Reading an antibody interface on an MmcQ/YjbR family protein

The surface covered by this antibody Fv centres on a loop of the target, a bacterial MmcQ/YjbR family DNA-binding protein. The loop offers tyrosines, a lysine and exposed backbone, with a hydrophobic patch and a few acidic residues nearby. Every structure and every change in binding described here comes from computation, with no experiment behind it.

Target sequence: MDKQQLLDYCLMKPGSEQDYQSDWQADRVRVAEKMFALIGEAYGRPVISLKCGIELAEQLRDRHAEIIPGYYLNKAHWNSVYLDGALPDSQFYQLIDISYQLVVAGLSKKKRQELGI

Starting antibody: VH: QVQLVQSGAEVKKPGSSVKVSCKASGGTFRYYDVSWVRQAPGQGLEWMGGILPVLGAANYAQKFQGRVTITADESTSTAYMELSSLRSEDTAVYYCAREDWSEVPPNTDFYFGLEIWGQGTTVTVSS VL: QSALTQPASVSASPGQSITISCTGTSSDVGELLGVSWYQQHPGKAPKLLIFDVNNRPSGVSHRFSGSKSGNTASLTISGLQAEDEADYYCASLNRKDELVFGTGTKVTVL

A model of the two together, with the target as the first chain:
């Protein structure tokens, strides 16, 4: 999976903004100041870290060797997914959609209206 | 709650190796990083490295790279730290420690903290 | 090794408040990522007091509070008690994914 393709897909999400976090050596993507994707490294390999429901996060880790608990993140709610594994590209996009939807669902109605989402 | 129980004290000669065990009980093992932290007499805490059991992937502090090997055995829920080419300055108490994210607030994105500690293993290196 | 720098010792009388600083002294540490604080009594394993700058684990007294500004984090102990006499360590993640402990502060209750 290509890092720039993932970043581009994240940035197509309404209200998404990206910045680079030099202390994390990672690209962060946020909507309404809330992070939904972090693209960096875990154990020397490239990952995208994404928010997930607790039950689905555990199921994904059990089924896929390339999906681990969120690296330096809240491991109940975040997974880190290796880019260099066998996970299909379409599944990366589905996981990004899930993360984005979870973060947007947590925004106030006022904030969602301000962003047109 | 998870408990970490370490192997007993060891007396070693310079140039030898030591392997300390850390057995976890009372919870899930495979998804939690286990860190190794040492403390020489009268000195501060020093992180040596850690391992995520499900990956078998270890990180090492640069100071210990090449001398330390950290492993995990999921079948016994046990992590190991082996330090080779021992010197007198390696005399220390060696702790294993890990996260416990069961009480982390849901709106907290970033987390790292060593909540659960083993009792420590004293390693004495003397000629 | 570049470390997180703490004062070597702090002392105060019971009931007083103290503040322990923790300052990153290396470019590798940056702005202190997710600072944690540990208390250690003699002969005991360390105990986590604070994680992610200012969060307390369950069972930690509200007398312990944390803050951060730039590359300096602070632990405040209010209403100092005899049992607070211990060594205190901050920790942060460096840019090489190494956990870095501070130099340690011995707290003495007078």
């Amino acid at each position: 999976m290509d890092k720039q393709q993932l970043l581009d897909y994240c940035l197509m999400k309404p209200g998404s903004e990206q910045d680079y976090q030099s202390d994390w050596q990672a690209d962060r993507v946020r909507v309404a100041e809330k992070m939904f994707a972090l693209i960096g490294e875990a154990y020397g390999r490239p990952v995208i870290s994404l928010k997930c429901g607790i039950e689905l996060a555990e199921q994904l880790r059990d089924r896929h060797a390339e999906i681990i608990p969120g690296y330096y993140l809240n491991k109940a709610h975040w997974n880190s997914v290796y880019l260099d594994g066998a996970l299909p590209d379409s599944q990366f996009y589905q996981l990004i959609d899930i993360s984005y939807q979870l973060v947007v669902a947590g925004l106030s109605k006022k904030k969602r209206q301000e962003l047109g989402i | 709650q998870v408990q970490l129980v370490q192997s007993g004290a060891e007396v070693k000669k310079p140039g030898s190796s030591v392997k300390v065990s850390c057995k976890a009980s009372g919870g899930t093992f495979r998804y939690y990083d286990v860190s190794w932290v040492r403390q020489a007499p009268g000195q501060g805490l020093e992180w040596m490295g850690g391992i995520l059991p499900v990956l078998g992937a270890a990180n090492y502090a640069q100071k210990f790279q090449g001398r330390v090997t950290i492993t995990a055995d999921e079948s016994t829920s046990t992590a190991y730290m082996e330090l080779s080419s021992l010197r007198s300055e390696d005399t220390a108490v060696y702790y294993c420690a890990r996260e416990d994210w069961s009480e982390v607030p849901p709106n907290t994105d970033f987390y790292f903290g060593l909540e659960i500690w083993g009792q420590g293993t004293t390693v004495t290196v003397s000629s | 090794q570049s470390a997180l720098t703490q004062p070597a010792s702090v002392s105060a009388s019971p009931g007083q408040s103290i503040t322990i600083s923790c300052t990153g002294t290396s470019s590798d540490v940056g702005e202190l990522l997710g600072v944690s604080w540990y208390q250690q009594h003699p002969g005991k394993a360390p105990k986590l007091l604070i994680f992610d700058v200012n969060n307390r684990p369950s069972g930690v007294s509200h007398r312990f509070s944390g803050s951060k500004s730039g590359n300096t984090a602070s632990l405040t102990i209010s209403g100092l008690q005899a049992e607070d006499e211990a060594d205190y360590y901050c920790a942060s993640l460096n840019r090489k994914d190494e956990l870095v402990f501070g130099t340690g502060t011995k707290v003495t209750v007078l």

H: and L: mark the heavy and light chains, each numbered sequentially, and residues without a prefix belong to the target. CDR-H3 runs along the target loop from Y72 to H77, CDR-H2 covers Y43 and I68, and the light chain meets D23, W24, Y71 and Y72. Each mutant is built on and compared with the working design, the best so far, which is initially the starting antibody.

The first mutant, H:Y31K in CDR-H1, leaves predicted binding essentially unchanged. Tyrosine lies against R61 and P69 and hydrogen-bonds to D62. Lysine keeps that packing, forms a salt bridge with D62 and bonds to the R61 backbone, while L:D97 loses its hydrogen bond to Y71. The new charge pair brings no net gain, and tyrosine stays.

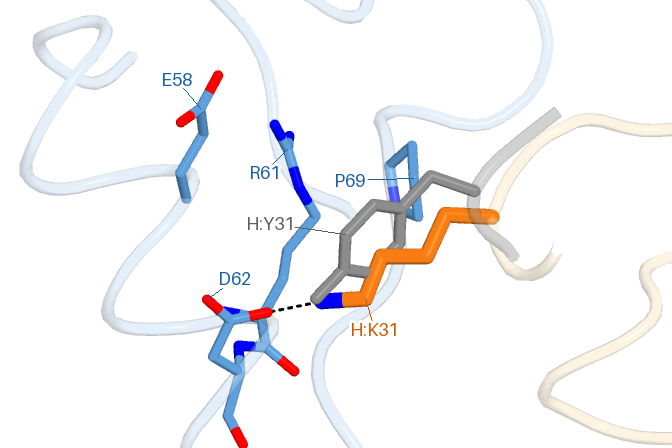
H:Y31K near R61, D62 and P69, with the old side chain gray, the new one orange and target residues blue. Here and below, any dashes link polar atoms that lie close in one sampled model; a bond that most other predictions lack is treated as absent in the text.

H:A57D in CDR-H2 ranks worse. Alanine rests against Y43, whereas the aspartate mutant cannot be placed reliably. A charged group, costly to strip of water, may be a poor match for this aromatic contact.

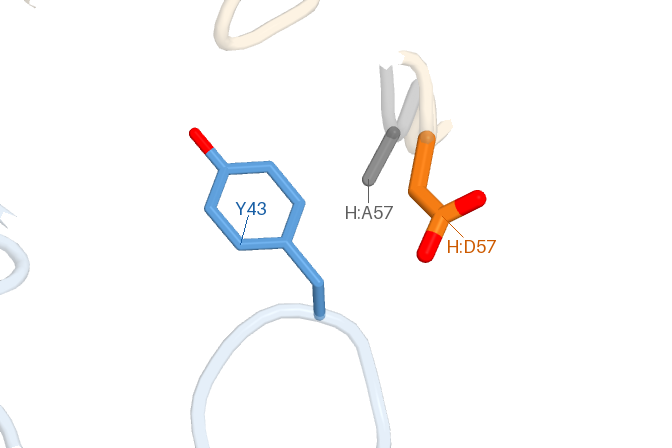
H:A57D beside Y43.

With H:Y31I and H:F110S together, predicted binding is greatly reduced, and the model finds no trustworthy pose. Isoleucine cannot make the tyrosine's hydrogen bond to D62, and serine is too small and polar to replace a CDR-H3 ring lodged among W24, M35, L38 and L73. Emptying that patch is a plausible cause, but the two edits cannot be separated.

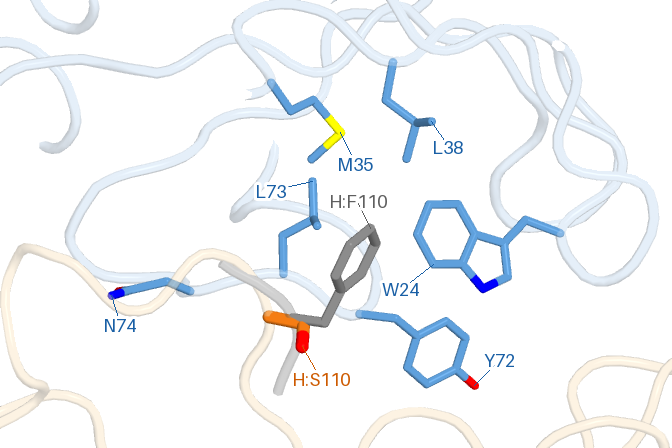
H:F110S among W24, M35, L38 and L73.

H:L52M in CDR-H2 weakens the modelled interaction. Leucine touches Y43 and I68; methionine keeps Y43 but trades I68 for P69. The compact, branched side chain seems to fit better than a longer, flexible one.

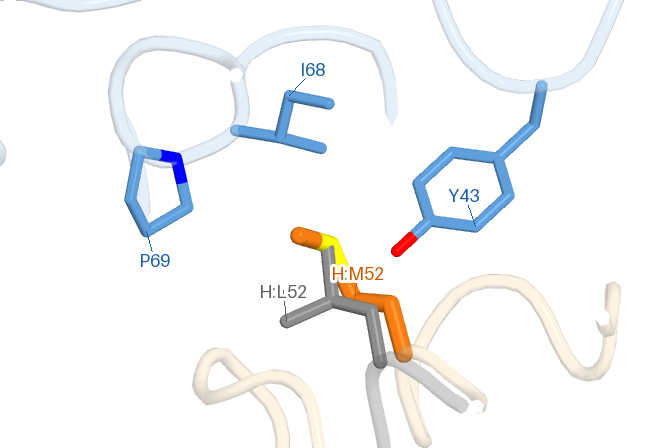
H:L52M with Y43, I68 and P69.

H:Y111Q in CDR-H3 also ranks worse, and its binding geometry is uncertain. The tyrosine meets Y72 through a backbone-to-backbone hydrogen bond, which glutamine could make too. The contacts therefore leave the loss unexplained, although the ring may help shape the antibody loop.

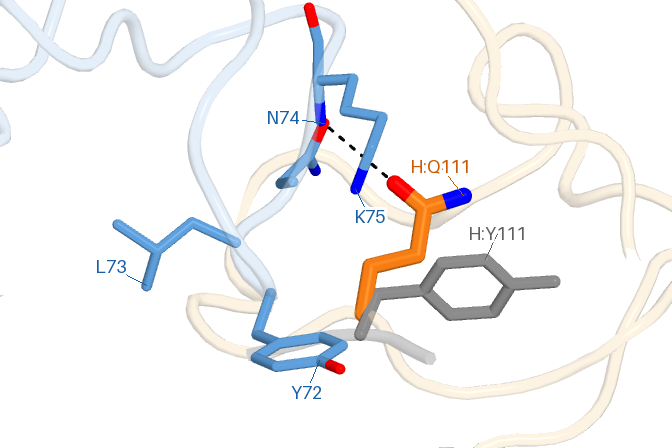
H:Y111Q near Y72, L73, N74 and K75.

For H:L55Y in CDR-H2, predicted binding is reduced. Leucine nestles among Y43, I68 and Y82. No dependable pose emerges with tyrosine, whose larger ring and hydroxyl may not fit that hydrophobic spot.

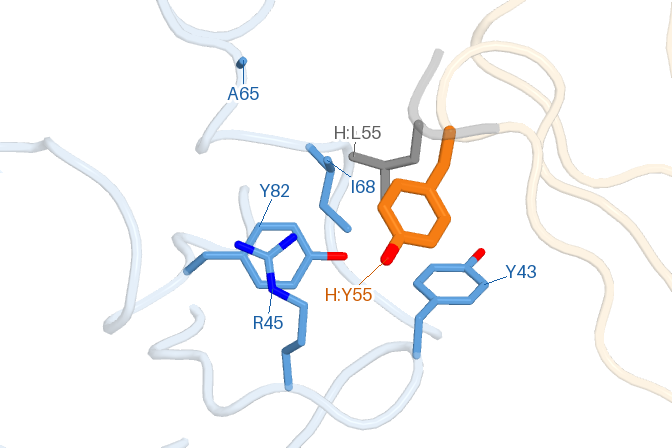
H:L55Y among Y43, I68 and Y82.

L:L93F in CDR-L3 makes the modelled interaction much stronger. Both side chains lie against Y72, so the gain involves no new partner. A ring may simply cover the tyrosine more fully. This mutant becomes the working design.

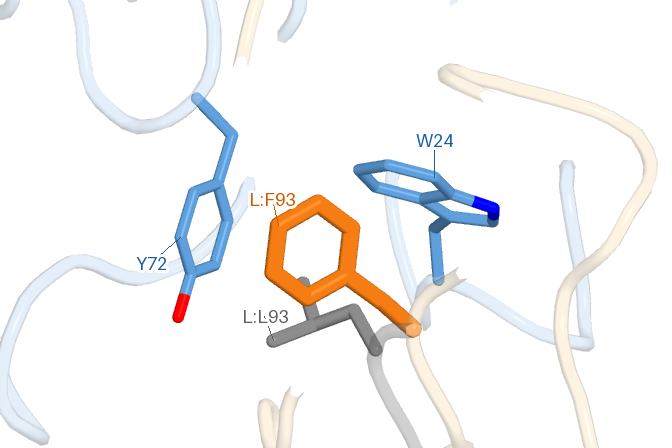
L:L93F near Y72 and W24.

H:P106V in CDR-H3 improves predicted binding and is carried forward too. Like the proline in the working design, valine touches H77 and hydrogen-bonds to K51 through its backbone. Since the partners are the same, a subtle change in fit or loop geometry is the likely reason.

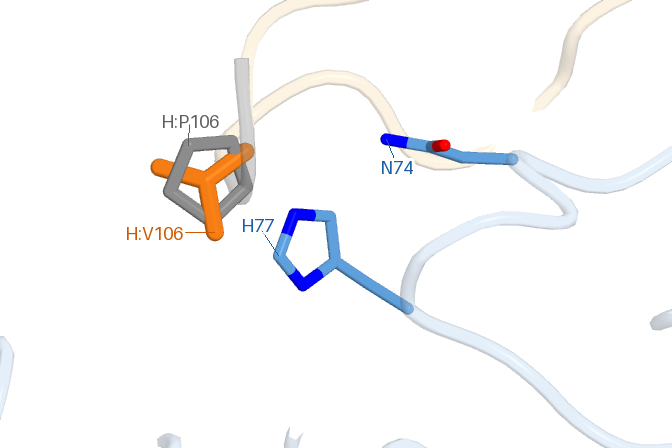
H:P106V beside N74 and H77.

The pair H:P105R and L:L33Y ranks far worse. In CDR-H3, proline's backbone hydrogen bond to N74 disappears, and arginine finds no lasting partner. Its neighbours suffer too, H:V104 leaving N74 and H:V106 leaving H77. In CDR-L1, tyrosine touches W24 just as leucine does. The pattern suggests a disturbed CDR-H3, though either edit could contribute.

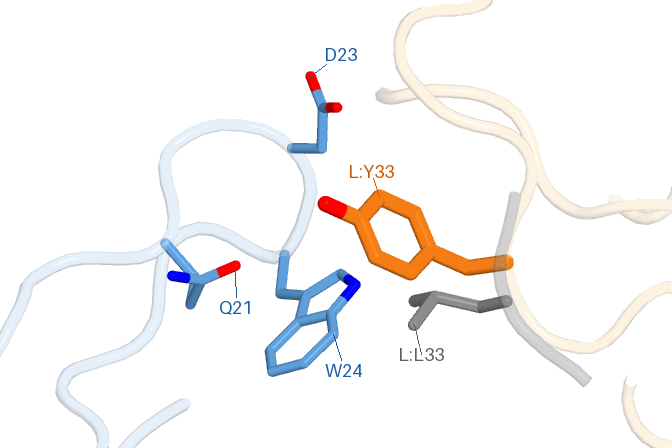
L:L33Y near Q21, D23 and W24.

The reversion L:F93L sharply reduces predicted binding. Leucine still reaches Y72, but H:N59 loses its packing against Y43 and its hydrogen bond to Y71. In this background the ring appears to help seat the wider interface, and phenylalanine stays.

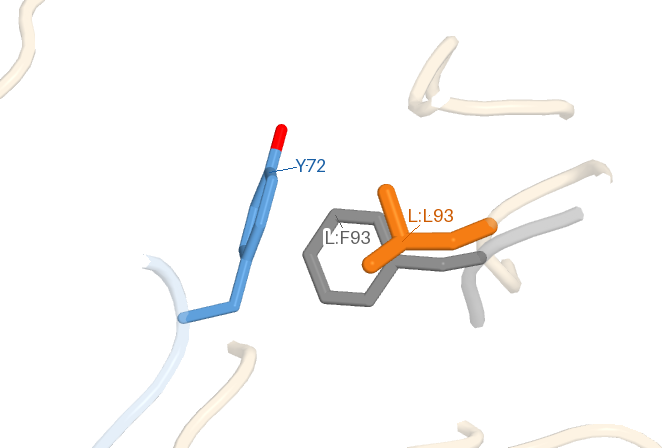
L:F93L against Y72.

With H:W101F in CDR-H3, the modelled interaction gets much weaker. Tryptophan spans K75 and A76, while phenylalanine reaches only K75, and L:D97 no longer packs against Y71. The larger ring system seems necessary to cover this end of the target loop.

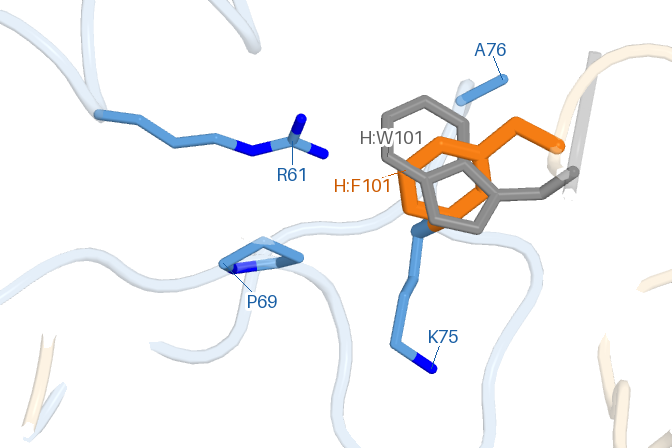
H:W101F with K75, A76, R61 and P69.

H:V106I ranks far worse, despite adding only one carbon. The backbone bond to K51 and the contact with H77 both persist, so the contacts give no explanation. Valine outranking both proline and isoleucine suggests a narrow tolerance for size and shape.

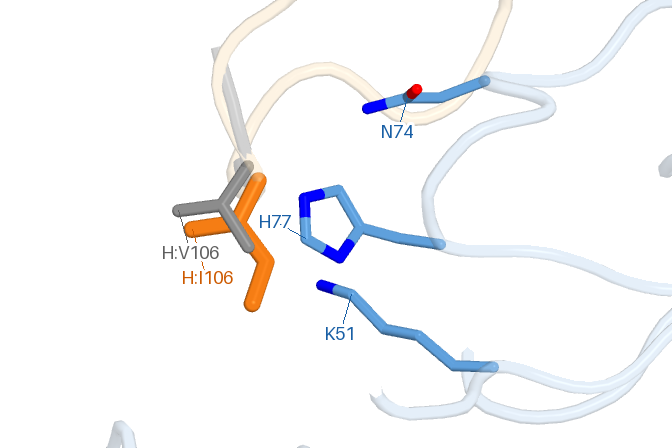
H:V106I near K51, N74 and H77.

Predicted binding is greatly reduced by H:L52F. The ring keeps Y43 but loses I68, while H:N59 lets go of Y43 and Y71 and L:R95 stops packing against D23. Extra bulk may shift the antibody. Methionine also gives up I68, which points to that contact as part of leucine's advantage.

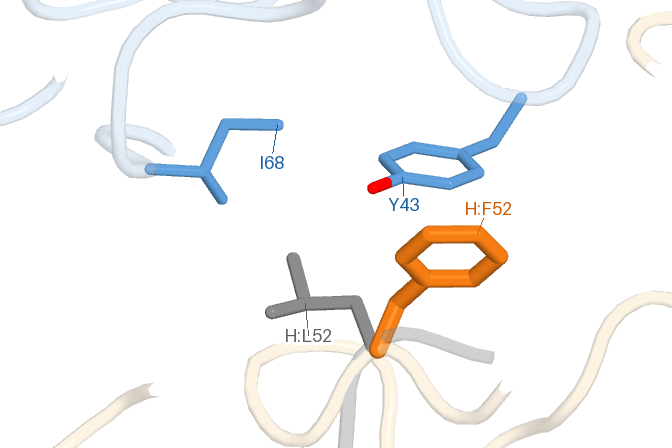
H:L52F beside Y43 and I68.

Combining L:L33R with L:F93L ranks better, and both edits enter the working design. Arginine takes over leucine's contact with W24, and L:L93 still touches Y72. Because L:F93L alone ranks far worse on the same background, the arginine appears responsible for the gain. Its positive charge may favor the tryptophan ring and the nearby acidic D23, although it forms no salt bridge in the model. Arginine together with L:F93 is untested.

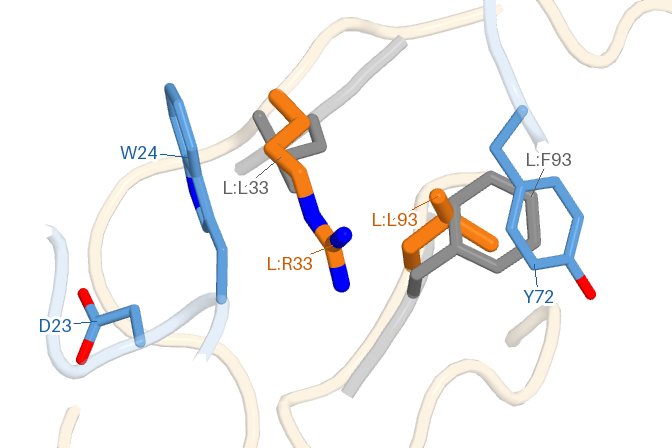
L:L33R and L:F93L with D23, W24 and Y72.

H:Y31W leaves the modelled interaction about the same. Tryptophan keeps the packing against R61 and P69 but gives up the hydrogen bonds to D62 and the R61 backbone. As with lysine, the shared packing may matter more than the particular polar contacts. The working design keeps tyrosine.

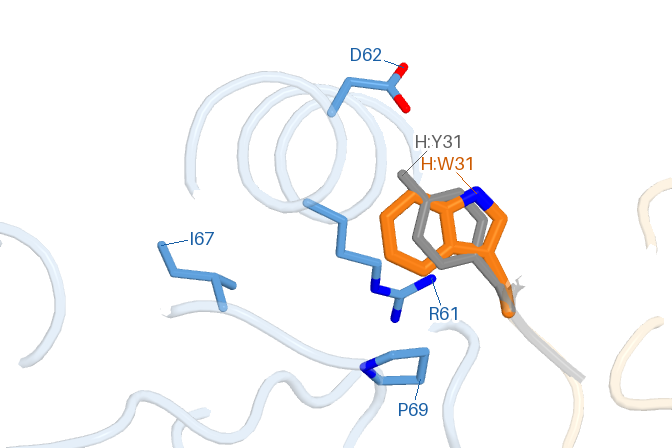
H:Y31W near R61, D62 and P69.

H:V104L with H:F110I, both in CDR-H3, makes the modelled interaction much weaker. Leucine preserves valine's contact with N74, but isoleucine retains only W24, losing phenylalanine's reach to M35, L38 and L73. L:R95 also stops packing against D23. An underfilled hydrophobic patch is the likelier explanation, though neither edit is tested alone.

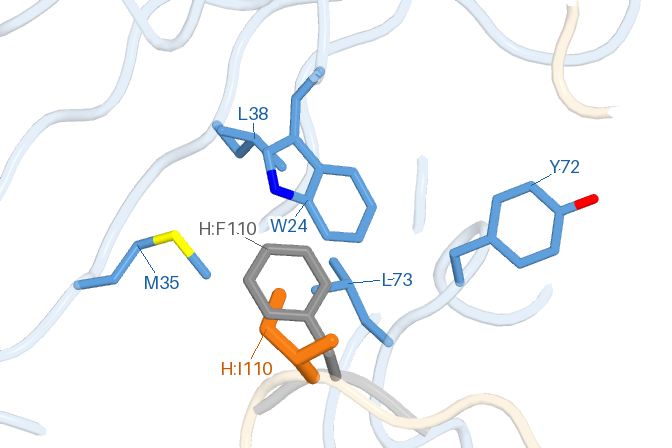
H:F110I among W24, M35, L38 and L73.

The best design overall carries H:P106V and L:L33R, with L:L93 back to its original leucine. It ranks far better than the starting antibody, and its interface is predicted with confidence.

Final design: VH: QVQLVQSGAEVKKPGSSVKVSCKASGGTFRYYDVSWVRQAPGQGLEWMGGILPVLGAANYAQKFQGRVTITADESTSTAYMELSSLRSEDTAVYYCAREDWSEVPVNTDFYFGLEIWGQGTTVTVSS VL: QSALTQPASVSASPGQSITISCTGTSSDVGELRGVSWYQQHPGKAPKLLIFDVNNRPSGVSHRFSGSKSGNTASLTISGLQAEDEADYYCASLNRKDELVFGTGTKVTVL

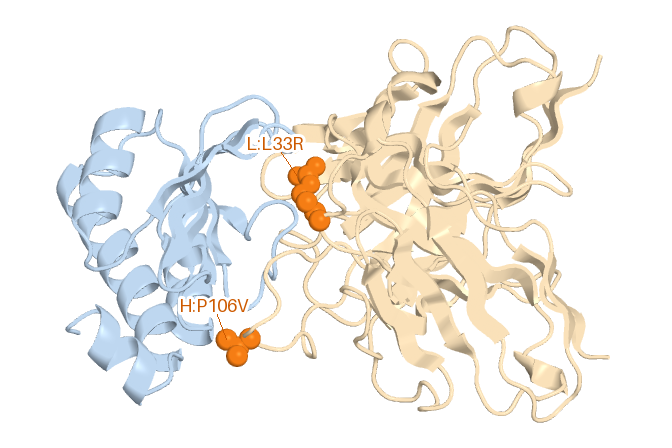
The final complex, with the target pale blue, the antibody pale orange and side chains that differ from the start as orange spheres.

For this target, the predictions favor a CDR-H3 that keeps its backbone hydrogen bonds to Y72, N74 and K51, with H:E99 paired with K75. They favor tryptophan at H:101 over K75 and A76, valine at H:106 against H77, and tyrosine at H:111. Phenylalanine at H:110, filling the patch of W24, M35, L38 and L73, and proline at H:105 look worth keeping, though that evidence comes from paired edits. Around Y43 and I68, the preference is for leucines at H:52 and H:55 and alanine at H:57.

On the light chain, the predictions favor arginine at L:33 against W24 and a hydrophobic side chain at L:93 against Y72, where phenylalanine outranks leucine when L:33 is leucine. H:31 is permissive, accepting tyrosine, lysine or tryptophan. The changes to avoid are aromatic bulk at H:52 or H:55, methionine at H:52, an acid at H:57, a smaller ring at H:101 and even slightly more bulk than valine at H:106.